# Shaping a minibinder for an amidotransferase domain protein

The target was an Asn/Gln amidotransferase domain-containing protein from Bacteroidota, possibly just one domain of it: MRIEDSIDVEFLDTIVKEVVKEFPLKVEQYQNGRTGIVNMLMGEIKSRAKDKFEPRIANELLMQKLPEVVSR

The starting design was an 83-residue minibinder: LQRKLNKIYEKFEDKFDEKLQNLSKTTLNKVMKYLGLPEISSAELAEILKGASEKDKKLVIEYFGLVKEKWKKVDEAIEEANQ

A model of the two together, with the target as the first chain:
């Protein structure tokens, strides 16, 4: 069980990396302040991860991979 | 499935921006940790709302309501595709 959960995180991390790479224009919009696009990216991650989707882990991984938002 | 998902995302993108872009910088920074989550705990919500104006409180509640609605539609689309 715990070993399988660790593998699931690696699988999810791979999906998050793919989604970030495949939507460069959306990532640019996020960086420019359209931060709600995280919801589109999370939807894509869910679609690919299916029953292995874990929202809190996916959100944390996504935030780790997104660039810093241009601050005011 | 992808076309259905894209329509859902387009429906909600401007709605998300309307809520988030009207938040104070301080409140937005607190929300950033939870942007895509379908649910947050009562303690997490209380922390976001602590010291927030009444305008910001309304926007935050509406934002997470929209997120929950988006997730419902995403889940429905995936379920239909599996049939």
């Amino acid at each position: 069980m715990r070993i399988e959960d660790s593998i699931d995180v690696e699988f999810l991390d791979t999906i998050v990396k793919e989604v970030v790479k495949e939507f460069p224009l959306k990532v640019e919009q996020y960086q420019n302040g359209r931060t709600g696009i995280v919801n589109m990216l999370m939807g894509e991650i869910k679609s690919r991860a299916k029953d292995k989707f874990e929202p809190r882990i996916a959100n944390e991984l996504l935030m780790q991979k997104l660039p810093e938002v241009v601050s005011r | 499935l992808q076309r259905k998902l894209n329509k859902i995302y387009e429906k909600f993108e401007d709605k998300f921006d309307e809520k988030l872009q009207n938040l104070s910088k301080t409140t937005l920074n607190k929300v950033m940790k939870y942007l895509g989550l379908p649910e947050i705990s009562s303690a997490e919500l209380a922390e976001i709302l602590k010291g927030a104006s009444e305008k910001d409180k309304k926007l935050v509640i509406e934002y997470f309501g929209l997120v929950k609605e988006k997730w419902k539609k995403v889940d429905e689309a995936i379920e239909e595709a599996n049939q």

The site was mostly helical. Target G36, N39, M40, M42 and G43 formed an uncharged patch, accompanied by charged residues such as target K26, R34, E44, K46 and R56. The binder met it mainly with helices 1 and 4, the end of helix 2 and the following loop. Below, target residues are labelled as such, and all others belong to the binder.

Nothing was measured in a lab: every structure and outcome here was a computed prediction.

## Helices 1 and 4 along the site

The first candidate was D17F+W71L. In helix 1, D17 had formed a salt bridge with target R34, while W71 in helix 4 had rested against target M42, G43, K46 and F53. The way I see it, the pair was a large loss for predicted binding. The variant could not be placed reliably on the target, leaving no new contacts to read. Losing the charge pair, the broad aromatic ring or both may have been responsible.

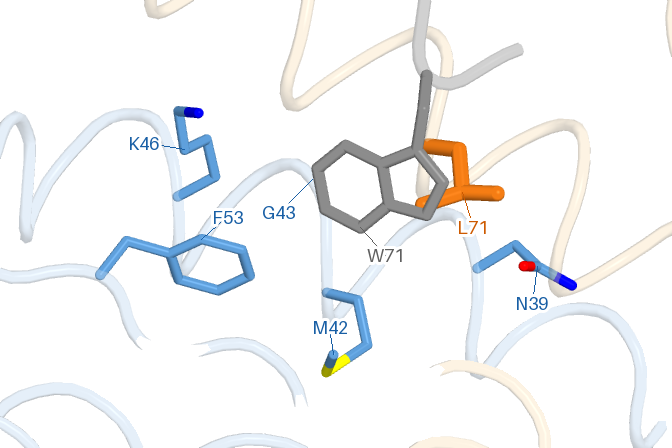
W71L is overlaid on the earlier design's pose, with the old side chain gray, the new one orange and target M42, G43, K46 and F53 blue. Throughout, dashed lines are the polar contacts of just the one model drawn; the discussion ignores those that don't recur across predictions.

Next came Q2E+E13N+G65K. Q2 had hydrogen-bonded to target E44, E13 had paired with target K26, and G65 in helix 4 had no lasting contact. Judged against the best design so far, still the starting one, the trio conferred essentially no change in predicted binding. E2 and K65 found no partners, and N13 only grazed the target, suggesting that the original polar links were dispensable.

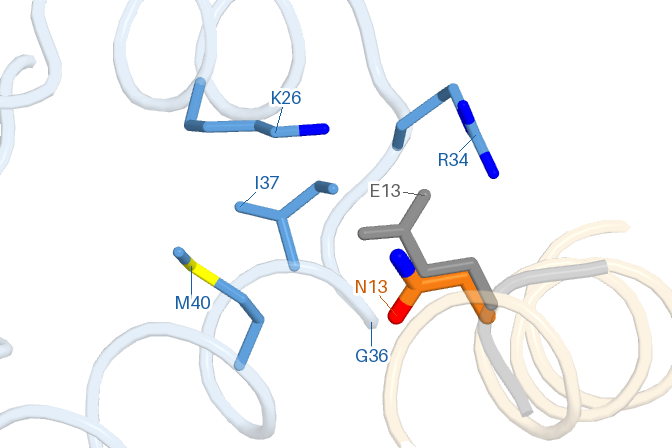
E13N is shown with target K26, R34, I37 and M40.

Q2K alone replaced the glutamine that had bonded to target E44. Against the starting design, this variant roughly tied on predicted affinity. K2 sat near the like charge of target R48, and Y9 lost a hydrogen bond to target E44. This end of helix 1 seemed tolerant of either charge.

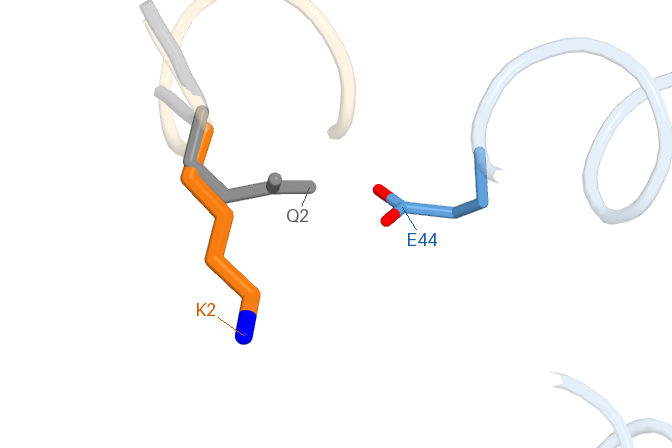
Q2K appears beside target E44.

E13F+K25E+K70E altered the partner of target K26, a helix 2 lysine without steady contacts, and K70 in helix 4, which had leaned on target N39 and hydrogen-bonded to its backbone. As I read the prediction, this was a heavy loss for binding. F13 lay against target R34, G36 and I37, E25 stayed unengaged, and E70 hardly reached target N39. A carboxylate may suit that uncharged patch poorly, though no substitution was tested separately.

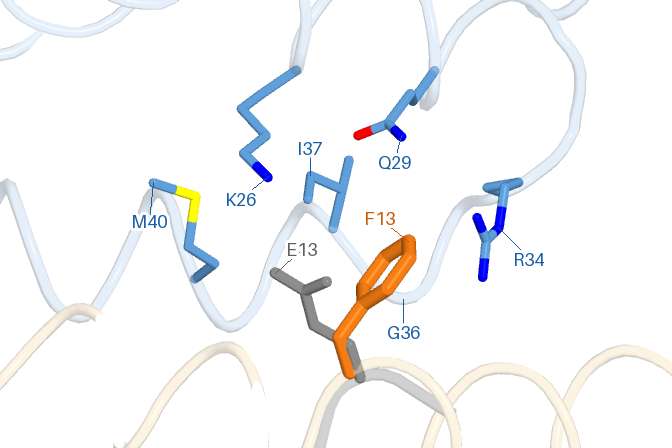
E13F is drawn among target K26, R34, G36 and I37.

## The loop and the surface around target N39

In L37F+V67L, the loop's L37 had nestled against target P55, R56 and N59, while V67 in helix 4 had skimmed target N39. Compared with the starting design, the pair conferred diminished predicted binding. F37 missed target P55, and L67 settled against target N39 as K70 lost its packing there. Either a poorly fitting ring or crowding along helix 4 could explain it.

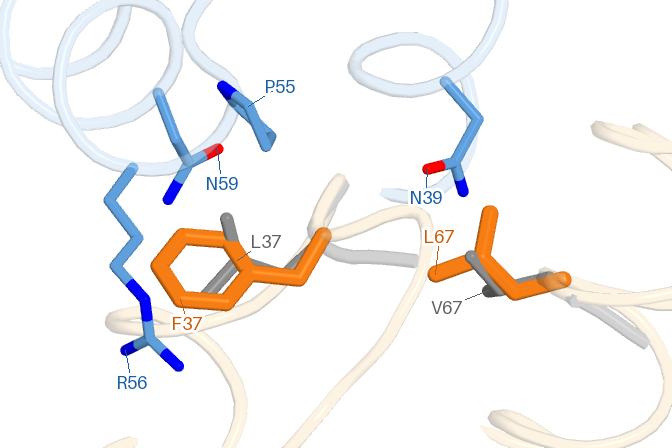
L37F+V67L is shown with target N39, P55, R56 and N59.

L1V+K70R changed the unengaged first residue and the lysine bonded to target N39. On modelled affinity, this candidate finished about level with the start. V1 remained free, and R70 reproduced both the packing and the backbone hydrogen bond, as one might expect from another long, positive side chain.

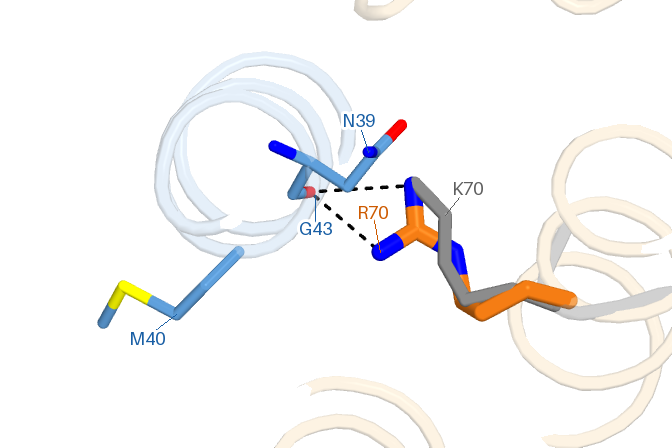
K70R appears with target N39, M40 and G43.

L35V+G36V changed neighbouring loop residues: L35 had covered target T35 and V38, and G36 had brushed target V38, N39, M42 and N59. To my eye, this was a loss for predicted binding. V36 pressed more firmly on those neighbours, and both valines made backbone hydrogen bonds to target N59. However, V35 lost target T35 and L37 lost its packing against target N59, so the branched side chains may have reshaped the loop unfavorably.

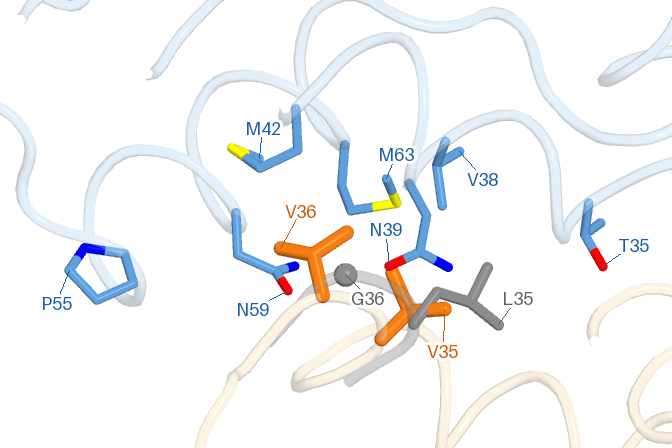
L35V+G36V is drawn with target T35, V38, N39, M42 and N59.

L37E put a charge where leucine had touched target P55, R56 and N59. Judged against the start, it weakened predicted binding. E37 retained packing only against target R56, with no salt bridge. The position probably needed nonpolar coverage more than an opposite charge.

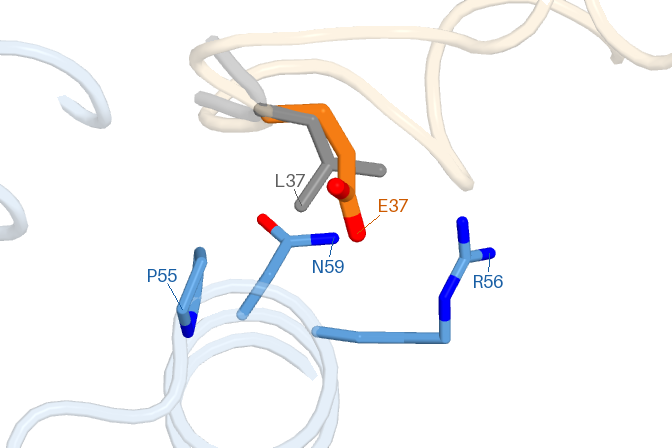
L37E is shown beside target P55, R56 and N59.

K70F exchanged the lysine at target N39 for an aromatic ring. Against the starting design, the variant won on predicted affinity and became the best design so far. F70 still lay against target N39 but made no hydrogen bond, and D14 and D17 lost their salt bridges to target R34. The contacts alone did not explain the gain, though a ring may be cheaper than a charge to bury here.

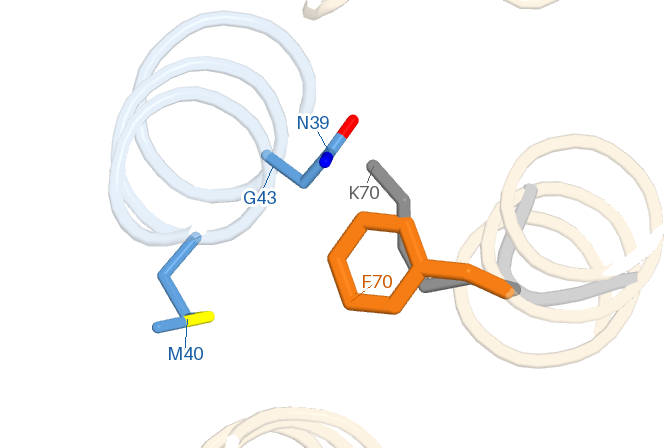
K70F is pictured with target N39, M40 and G43.

## Helices 1 and 4 near the target's lysines

E13N+V74I was built on the K70F design, where E13 had paired with target K26 and touched target M40, and V74 had no stable contact. The way I see it, this was a gain for predicted binding, and both substitutions were carried forward. N13 only skimmed target R34, I37 and M40, and I74 stayed unengaged, but D14 and D17 regained their bridges to target R34. Since E13N had also appeared in a neutral candidate, the benefit may have been indirect or dependent on context.

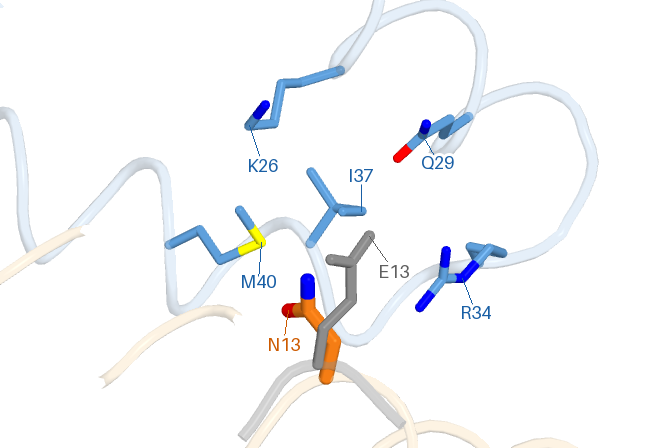
E13N appears among target K26, R34, I37 and M40.

D75P replaced the helix 4 aspartate that had bridged to target K46. Relative to the best design so far, it conferred poorer predicted binding. P75 made no lasting contact, and packing loosened at Y9 and L37. Proline both removes the charge and tends to disrupt helices, so either effect could have mattered.

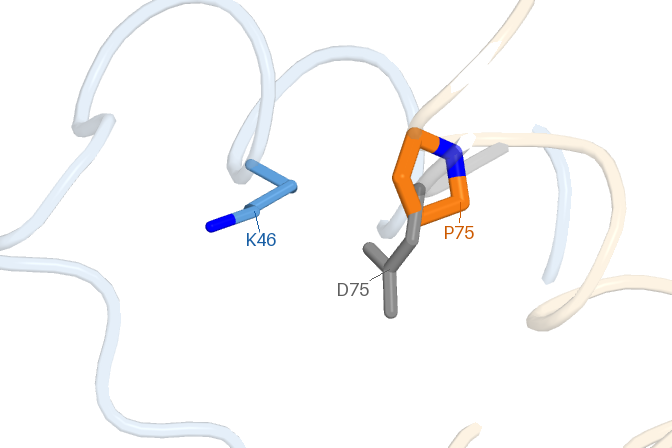
D75P is shown next to target K46.

## The loop and the surrounding helices

In M32Y+L35V, M32 of helix 2 had touched target Y30 and T35, and L35 had covered target T35 and V38. The variant lost to the best design so far on computed affinity. Y32 hydrogen-bonded to target Y30 and reached target V69, while V35 held only target V38. Neither packed against target T35 any longer, a plausible cost.

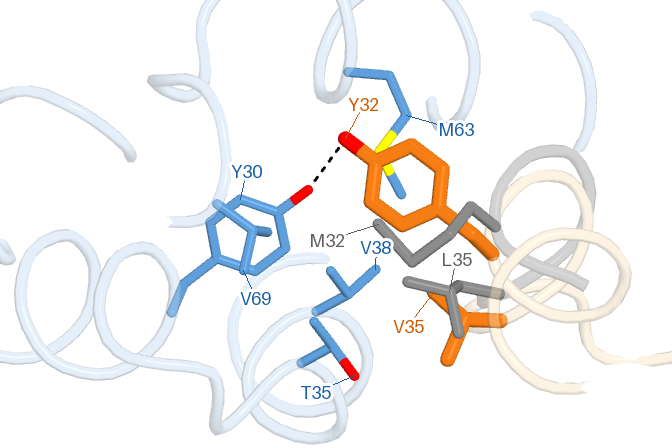
M32Y+L35V is drawn with target Y30, T35, V38 and V69.

E44L+F70A changed the binder's own E44, in helix 3, which had paired with target R56, and the ring resting on target N39. I read this as a loss for predicted binding. Neither new side chain held a contact, and Y9 let go of target E44. Alanine probably left the central patch underfilled, although E44L could have contributed.

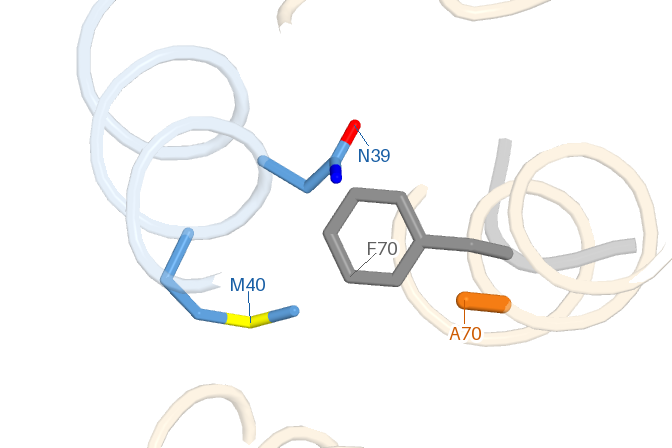
F70A appears beside target N39 and M40.

L35Y enlarged the leucine lying over target T35 and V38. Judged against the best design so far, it reduced predicted binding. Y35 kept both contacts and added a hydrogen bond to target T35, but F16 lost its packing against target G36, as did L20 against target T35. The larger ring may have nudged helix 1 away.

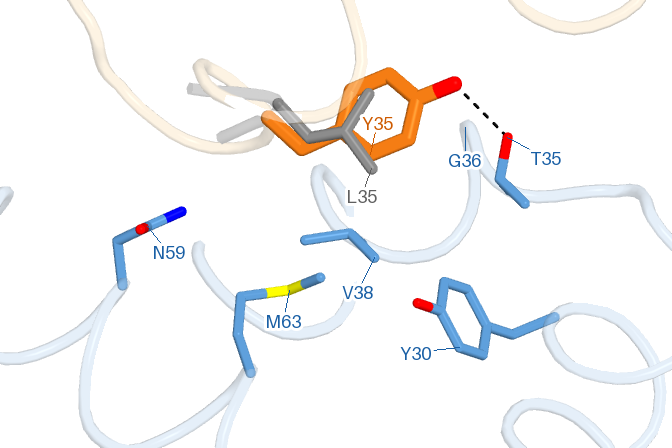
L35Y is shown with target T35, G36, V38 and N59.

D14N+L35M+E44Q changed that same leucine and neutralized the acids paired with target R34 and R56. This candidate about tied with the best design so far on expected affinity and was not kept. Both salt bridges disappeared, while M35 still covered target T35 and V38. Flexible methionine seemed an adequate stand-in, and those bridges appeared to be optional.

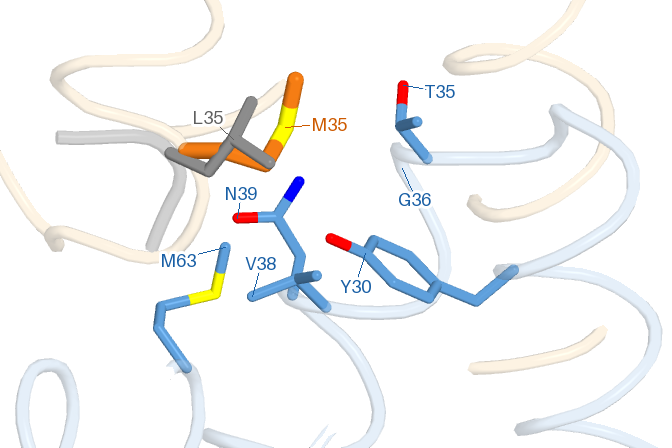
L35M is pictured among target Y30, T35 and V38.

## The flanks at target R34 and K46

Q2R+Q21M+W71F spanned helices 1 and 4. Q2 had bonded to target E44, Q21 had grazed target G33 and R34, and W71 had covered target M42, G43, K46 and F53. As I see it, this was a gain for predicted binding, and all three were carried forward. R2 formed a salt bridge with target E44 despite nearby target R48, and M21 settled against target R34. F71 kept the tryptophan's partners except target F53, while F70 gained packing against target M40. The smaller ring may have seated helix 4 better, but the credit could not be divided.

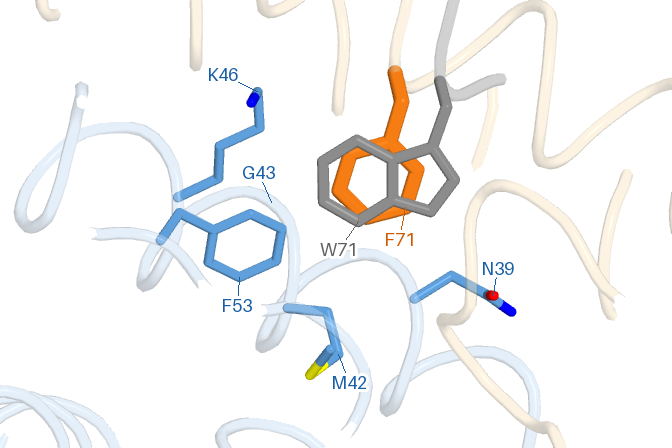
W71F is drawn with target M42, G43, K46 and F53.

In M21G+L37A+D75N, M21 had lain against target R34, L37 against target P55, R56 and N59, and D75 had paired with target K46. Compared with the best design so far, the trio conferred greatly diminished predicted binding. G21 lost contact, A37 scarcely reached target N59, and N75 only brushed target K46. Weakening separate parts of the interface together probably compounded the damage.

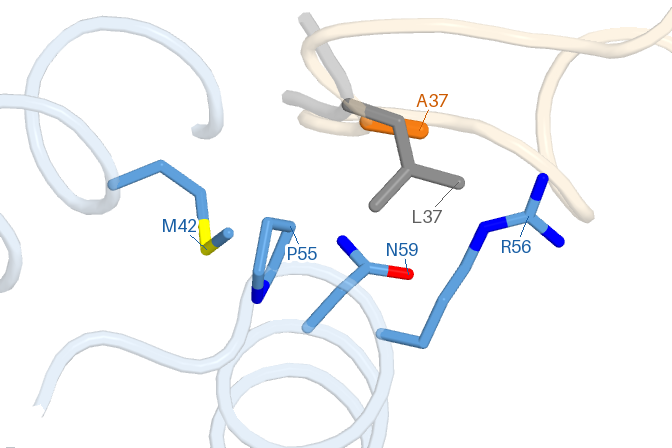
L37A appears with target P55, R56 and N59.

## The whole interface

The overall best design carried Q2R+E13N+Q21M+K70F+W71F+V74I. It was predicted to bind far better than the start, with a confidently modelled interface.

Its sequence was: LRRKLNKIYEKFNDKFDEKLMNLSKTTLNKVMKYLGLPEISSAELAEILKGASEKDKKLVIEYFGLVKEFFKKIDEAIEEANQ

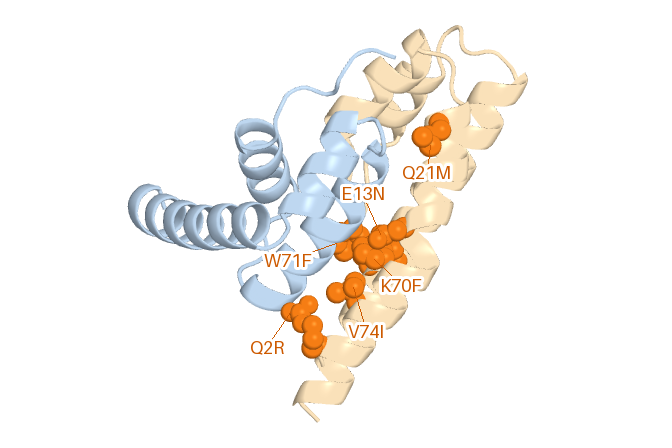
The final complex shows the target in pale blue and the binder in pale orange, with side chains that differ from the start as orange spheres.

The predictions favored aromatic side chains on helix 4: phenylalanine at 70 over target N39, M40 and G43, and another ring at 71 over target M42, G43 and K46. K70F was the only gain traced to a single substitution. In the loop, they favored leucine at 37 against target P55, R56 and N59, and leucine or methionine at 35 against target T35 and V38, with G36 and M32 left in place.

Around that core, the favored design kept Y9 against target M40 and E44, and acids at 17 and 75 facing target R34 and K46, whereas the salt bridges from binder positions 13, 14 and 44 looked expendable. The predictions argued against glutamate at 37, tyrosine at 35 and proline at 75. Less directly, they also disfavored valine at 35, alanine or glutamate at 70, and leucine at 71.